Biochemist: The target is an ArnR1-like winged helix-turn-helix domain-containing protein from Nitrosopumilus.

Target sequence: MYERSKHPRKGKYLNYEKIILEFLIKQEDDVTAVTIRIHTKISKSSFYEVLGRLRYYGYVDWIGEPQDWTSFVGITQKGKNYLKKFLLG

Starting minibinder: SRRRRARRALREIADVVSEYERAGKEISRETLELIIEGLSAVRDGDERNAPDLDRKIARLRSLSPETSPAERLRVAVAFAERLREMAAQ

A model of the two together, with the target as the first chain:
């Protein structure tokens, strides 16, 4: 029996989720993935894994190809609510 | 479209560089590599500007490991206006 675990909940990835969402909530519009990487300095492998999970949970909208550095990314209302509960509660 | 996203990313990279200059921030080797990676991604989606972008990427890659963060910033700032011009066309 195989199960895709919740393994990205290690402290490192939780911190990266926070960093990305905190950056995105300050933006007026969506931004490119390149801009997020430059500002957050998250390594390539960690960045796209964490971003993919944020999209899967509905916390960000991601428009473009998965490996396209010019993809547009914006925080969703669900992501804003999550950030508030996760960081303040 | 891919071209529209590439042009948006160019403007955003130039804006990040300008923000670093305005804030007196240094460009570390890690940040420089992220900028180079971003320009490479943009050049893949912007055939019209690819030769100019390749020259700028080569210039940034030519900076030695001993290049100071201040010198990295100076070189990147010198490109910022041109990157914005590419994005506007």
């Amino acid at each position: 029996m195989y199960e895709r675990s919740k393994h990205p909940r290690k402290g490192k990835y939780l911190n990266y989720e926070k960093i990305i969402l905190e950056f995105l909530i300050k933006q007026e519009d969506d931004v490119t993935a390149v801009t997020i990487r430059i500002h957050t300095k998250i390594s390539k492998s960690s960045f796209y894994e964490v971003l993919g999970r944020l999209r899967y949970y509905g916390y960000v909208d991601w428009i473009g190809e998965p490996q396209d550095w010019t993809s547009f990314v914006g925080i969703t209302q669900k992501g804003k609510n999550y950030l508030k509960k996760f960081l303040l509660g | 479209s891919r071209r529209r996203r590439a042009r948006r990313a160019l403007r955003e990279i130039a804006d990040v560089v300008s923000e670093y200059e305005r804030a007196g921030k240094e460009i570390s080797r890690e940040t420089l590599e992220l900028i180079i990676e971003g320009l490479s991604a943009v050049r893949d989606g912007d055939e019209r500007n690819a030769p100019d972008l390749d020259r700028k990427i080569a210039r940034l890659r030519s900076l030695s490991p001993e290049t100071s963060p201040a010198e990295r910033l100076r070189v990147a700032v010198a490109f910022a206006e041109r990157l914005r011009e590419m994005a506007a066309q």

Structural biologist: All structures and outcomes here are computed, and no experiment backs them.

Biochemist: What do the binder replacements Val16Ile and Leu34Phe do?

Structural biologist: The modelled interface improves greatly. On the first helix, Ile16 rests against the target's Thr35, Ile38 and His39, where valine made only glancing contact. On the second, Phe34 keeps leucine's target partners Arg37, Ile38 and Lys41 and adds Ile42. Extra nonpolar surface probably helps, though the credit can't be divided. Both carry forward.

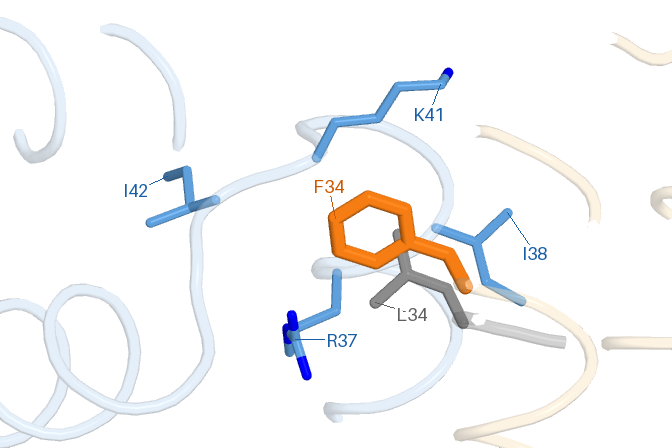
Leu34Phe, with the old side chain gray, the new one orange, and target Arg37, Ile38, Lys41 and Ile42 blue. Only one of the repeated predictions is pictured each time, with dashes for its possible hydrogen bonds; the text counts only contacts that most of the models share.

Biochemist: And Arg2Ser, Arg8Gln, Ile16Val and Val42Tyr?

Structural biologist: That variant comes out far behind in the prediction, with no reliable placement. Neutral glutamine can't reproduce Arg8's salt bridge to target Asp30, and position 16 shrinks again; either might matter.

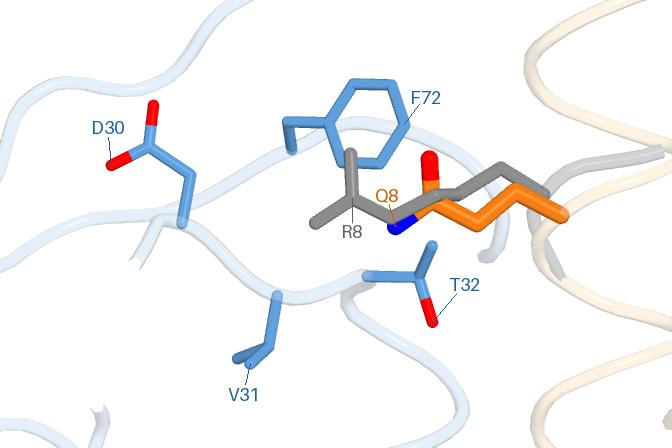
Arg8Gln beside target Asp30, Val31, Thr32 and Phe72.

Biochemist: What about Arg5Asn with Ala6Ser?

Structural biologist: The modelled interface deteriorates sharply. Arg5 lay along target Gly64, Thr70 and Phe72 and paired with Asp68; the short asparagine only grazes Phe72. Ala6 was marginal, so losing arginine's reach and charge seems the likelier cause.

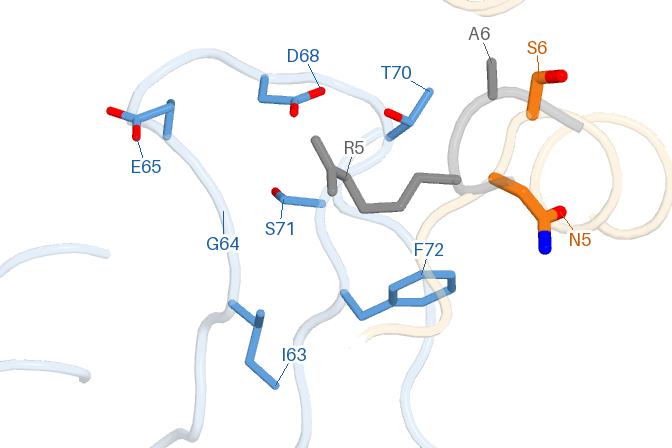
Arg5Asn and Ala6Ser near target Gly64, Asp68, Thr70 and Phe72.

Biochemist: On the second helix, Glu37Arg and Ala41Asp?

Structural biologist: They come out far behind. The binder's Asp41 gains salt bridges to target Arg37 and Lys44, but its position 37 loses both the bridge to that arginine and contact with Trp69. Like charges now face each other, which may outweigh the gain.

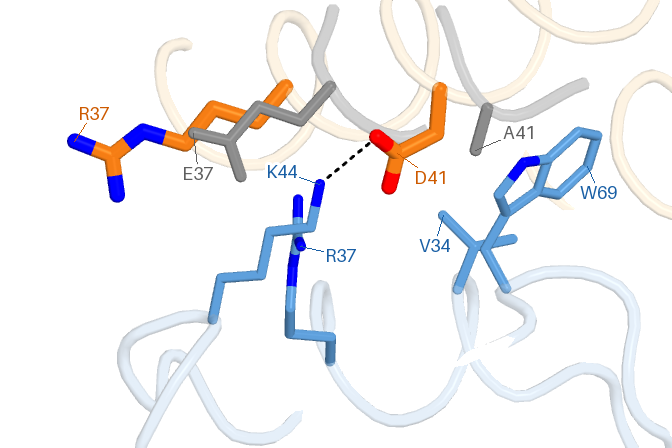
Ala41Asp and Glu37Arg with target Arg37, Lys44 and Trp69.

Biochemist: How do Arg8Val and Glu12Asp fare?

Structural biologist: Far behind the best design so far. Valine still meets target Phe72 but gives up Asp30. Aspartate keeps hydrogen bonds to target Thr32 and Thr35, yet loses Val31 and the Thr32 backbone. Both side chains look too short.

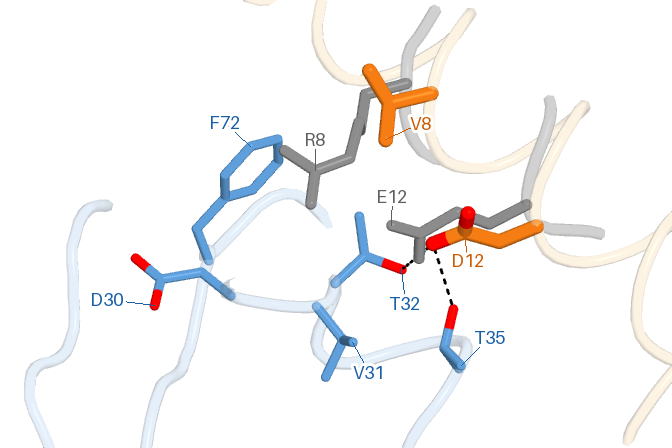
Glu12Asp and Arg8Val with target Asp30, Thr32, Thr35 and Phe72.

Biochemist: Take Ala6Pro, Arg8Pro, Glu12Arg and Glu30Val.

Structural biologist: The deterioration is large, and the binder's position becomes uncertain. Prolines may distort the first helix, while arginine can't accept the hydrogen bonds that Glu12 can from the target's threonines.

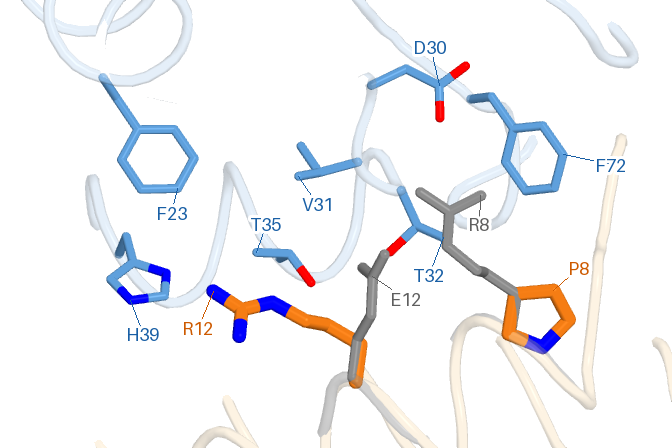
Glu12Arg and Arg8Pro overlaid on the earlier pose, near target Asp30, Thr32 and Thr35.

Biochemist: What happens with Phe34Ala, Ala41Ser, Val42Ala and Ala78Ser?

Structural biologist: This variant comes out ahead in the prediction, and all four are kept. Ser41 stays against target Trp69 and adds a hydrogen bond to its backbone, a plausible benefit. Ala34 retains only target Arg37, so the ring is evidently dispensable here. Position 42 remains marginal, and 78 makes no lasting contact.

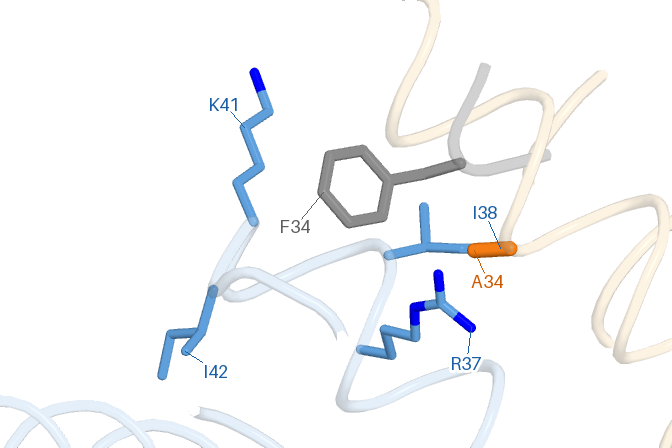
Phe34Ala facing target Arg37, Ile38, Lys41 and Ile42.

Biochemist: And Arg2Pro, Glu12Lys, Tyr20Phe and Glu33Ile?

Structural biologist: The modelled interface deteriorates badly, leaving no dependable arrangement. Lysine reverses the charge beside target Thr32 and Thr35, and isoleucine removes Glu33's salt bridge to target Arg37. Both are suspects.

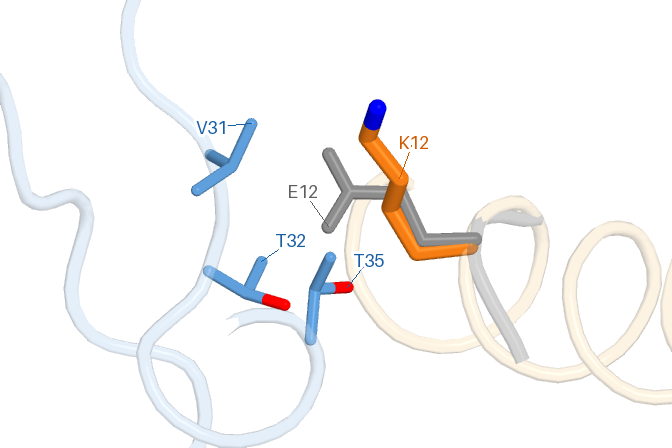
Glu12Lys superimposed on the earlier pose, with target Val31, Thr32 and Thr35.

Biochemist: What about two histidines, Arg5His and Glu12His?

Structural biologist: They fall far behind, with no trustworthy complex. Histidine is mostly neutral and probably mimics neither Arg5's long reach to target Asp68 nor Glu12's hydrogen bonding to the threonines.

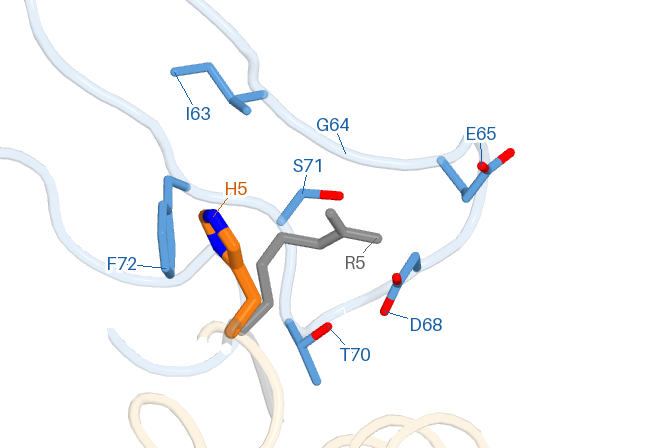
Arg5His laid onto the earlier pose, near target Asp68, Thr70 and Phe72.

Biochemist: Then Glu37Leu with Ser41Asn?

Structural biologist: A steep deterioration, and the docking is unresolved. Leucine can't form Glu37's salt bridges with target Arg37 and Lys44, and asparagine may fit less well than serine against Trp69.

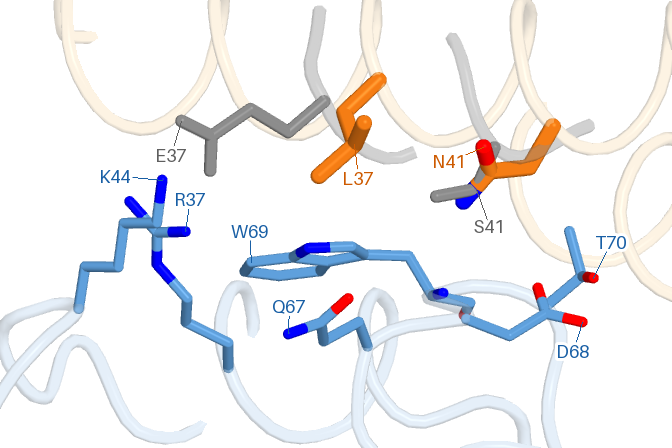
Ser41Asn and Glu37Leu by target Arg37, Lys44 and Trp69.

Biochemist: How about Arg8Lys and Ala9Leu?

Structural biologist: The pair comes out far behind. Lysine keeps the hydrogen bond to target Asp30's backbone and the Phe72 contact, but not the salt bridge. Leu9 trades target Thr70 for Thr32 and Val34, while binder Ile13 loses Val34. Perhaps leucine crowds its neighbours, or charge alone can't stand in for arginine.

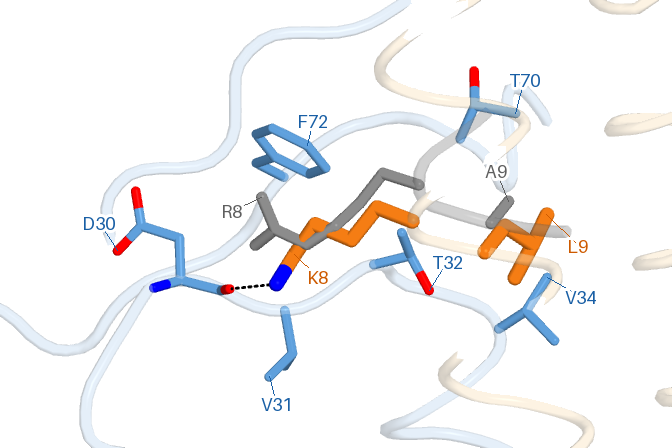
Arg8Lys and Ala9Leu among target Asp30, Thr32, Val34, Thr70 and Phe72.

Biochemist: What do Ala6Pro and Gly38Ser give?

Structural biologist: A heavily deteriorated interface. Ser38 presses on target Val34, which glycine only skimmed. The binder shifts, and its Arg5 leaves target Asp68 for Asp30. Added bulk at 38 or a proline-bent helix could be responsible.

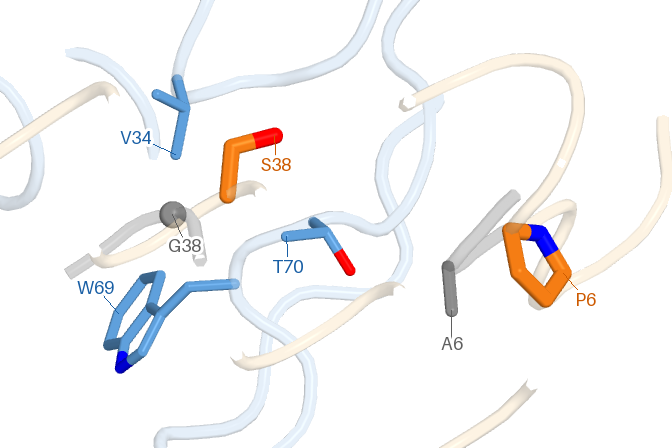
Gly38Ser and Ala6Pro near target Val34, Trp69 and Thr70.

Biochemist: And Arg5Asn with Ser41His?

Structural biologist: Far behind in the prediction, with no clear docking. Asparagine again lacks the charge to pair with target Asp68, and histidine may be too bulky for serine's place beside the Trp69 backbone.

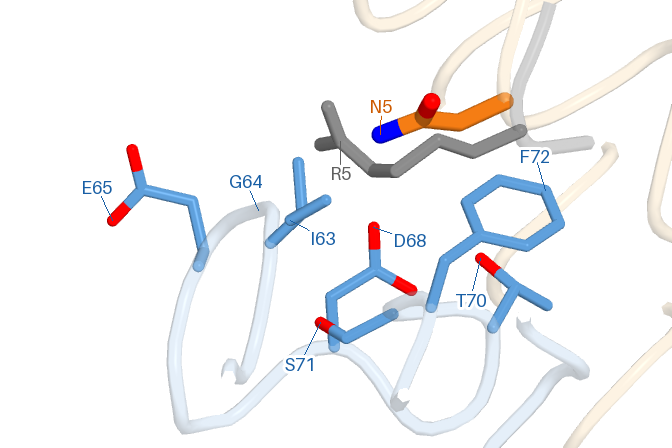
Arg5Asn with target Gly64, Asp68, Thr70 and Phe72.

Biochemist: What about Ala34Asn and Glu37Lys?

Structural biologist: The modelled interface deteriorates greatly, and the binder finds no settled position. Lysine presumably repels target Arg37 and Lys44, which glutamate attracted. Asparagine also makes a nonpolar contact site polar.

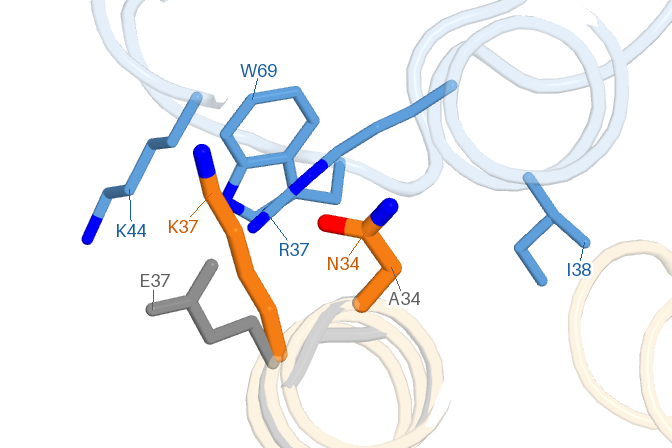
Glu37Lys and Ala34Asn overlaid on the earlier pose, near target Arg37, Ile38 and Lys44.

Biochemist: Suppose both Arg8Gln and Glu37Gln go in?

Structural biologist: They come out far behind, without a credible pose. Glutamine can hydrogen-bond but can't form the salt bridges to target Asp30, Arg37 and Lys44, suggesting that charge matters at one or both positions.

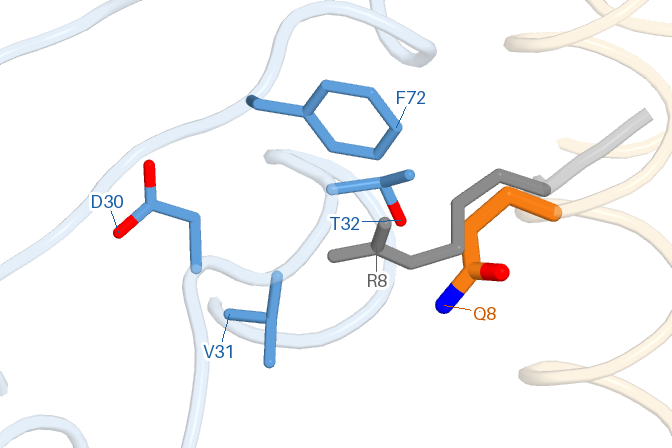
Arg8Gln near target Asp30, Thr32 and Phe72.

Biochemist: And Glu30Arg, Glu33Gly, Gly38Asp and Ser41Glu?

Structural biologist: The deterioration is severe, and no placement is convincing. The binder's Glu30 and Glu33 both paired with target Arg37, and both acids are gone. Larger side chains at 38 and 41 might also crowd target Trp69.

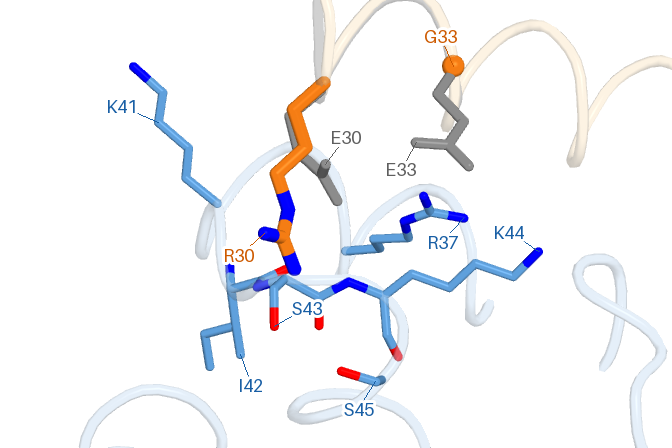
Glu30Arg and Glu33Gly superimposed on the earlier pose, with target Arg37, Lys41 and Lys44.

Biochemist: How do Arg8Trp and Thr31Val do?

Structural biologist: They trail by a wide margin. Tryptophan meets target Phe72 but loses Asp30, and binder Glu12 loses its bond to the Thr32 backbone. Position 31 swaps target Ile38 for Lys41. Aromatic contact apparently doesn't make up for arginine's polar links.

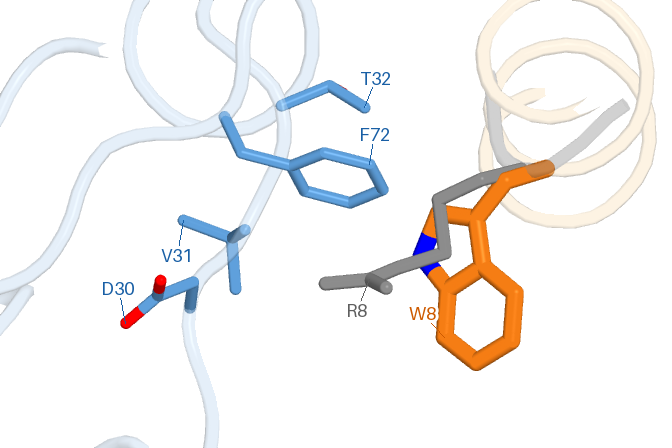
Arg8Trp beside target Asp30, Thr32 and Phe72.

Biochemist: What about Glu37Asp with Asp44Asn?

Structural biologist: The modelled interface improves, and both carry forward. Asp37 keeps the salt bridges to target Arg37 and Lys44 and now lies against Trp69, so the shorter acid may fit more snugly. Binder Arg2 also gains a bridge to target Glu65. Position 44 has no stable contact either way, so contacts can't reveal its share.

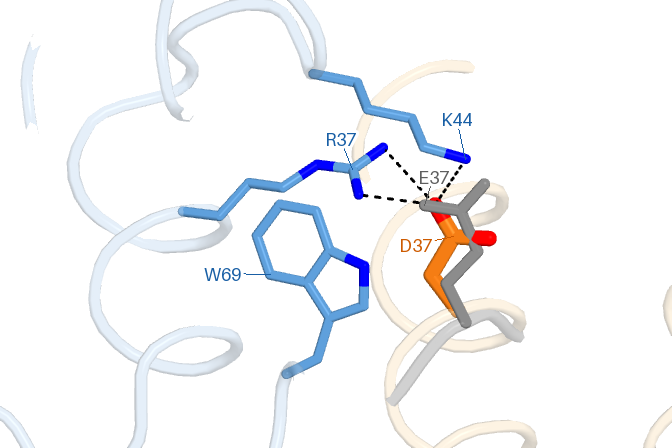
Glu37Asp with target Arg37, Lys44 and Trp69.

Biochemist: And Ile13Leu, Glu33Trp, Asp37Tyr and Ser41Lys?

Structural biologist: That variant lands far behind, its pose undetermined. Tyrosine removes the acid facing target Arg37 and Lys44, and lysine brings positive charge nearby, probably an unfavorable combination.

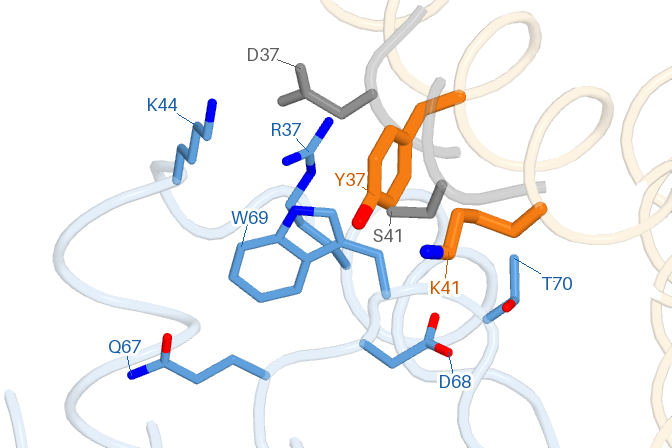
Asp37Tyr and Ser41Lys near target Arg37, Lys44 and Trp69.

Biochemist: Which design is best overall?

Structural biologist: The one that gained Glu37Asp and Asp44Asn. It also carries Val16Ile, Leu34Ala, Ala41Ser, Val42Ala and Ala78Ser relative to the start, and comes out far ahead of it, with a confidently predicted interface.

Final sequence: SRRRRARRALREIADIVSEYERAGKEISRETLEAIIDGLSSARNGDERNAPDLDRKIARLRSLSPETSPAERLRVAVSFAERLREMAAQ

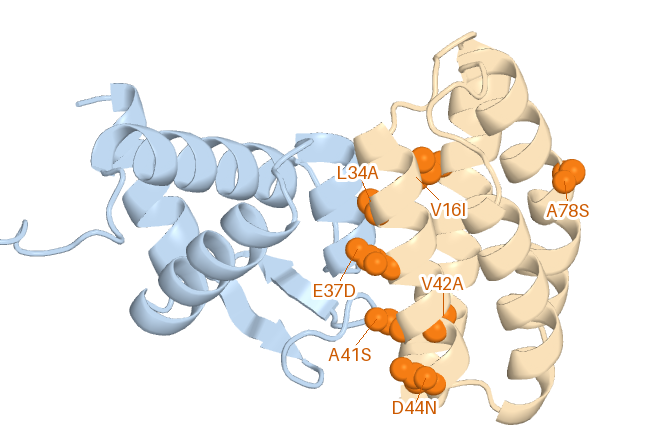
The final complex, with the target pale blue, the binder pale orange and side chains that differ from the start as orange spheres.

Biochemist: So what does this target want from a binder?

Structural biologist: On the first helix, the predictions favor arginines at 5 and 8, lying against target Phe72 and pairing with Asp68 and Asp30 respectively. They favor glutamate at 12 for target Thr32 and Thr35, and isoleucines at 13 and 16 for the surface around Val34 and Ile38.

On the second helix, they favor an acid at 37 facing target Arg37 and Lys44, with aspartate in the best design, and a small residue such as serine at 41 against Trp69. Position 34 accommodates nonpolar side chains large or small.

They disfavor replacing those arginines or Glu12, removing the charge at 37, adding bulk at 9, 38 or 41, and putting proline in the first helix. Since replacements always came in groups, each of these preferences is an inference.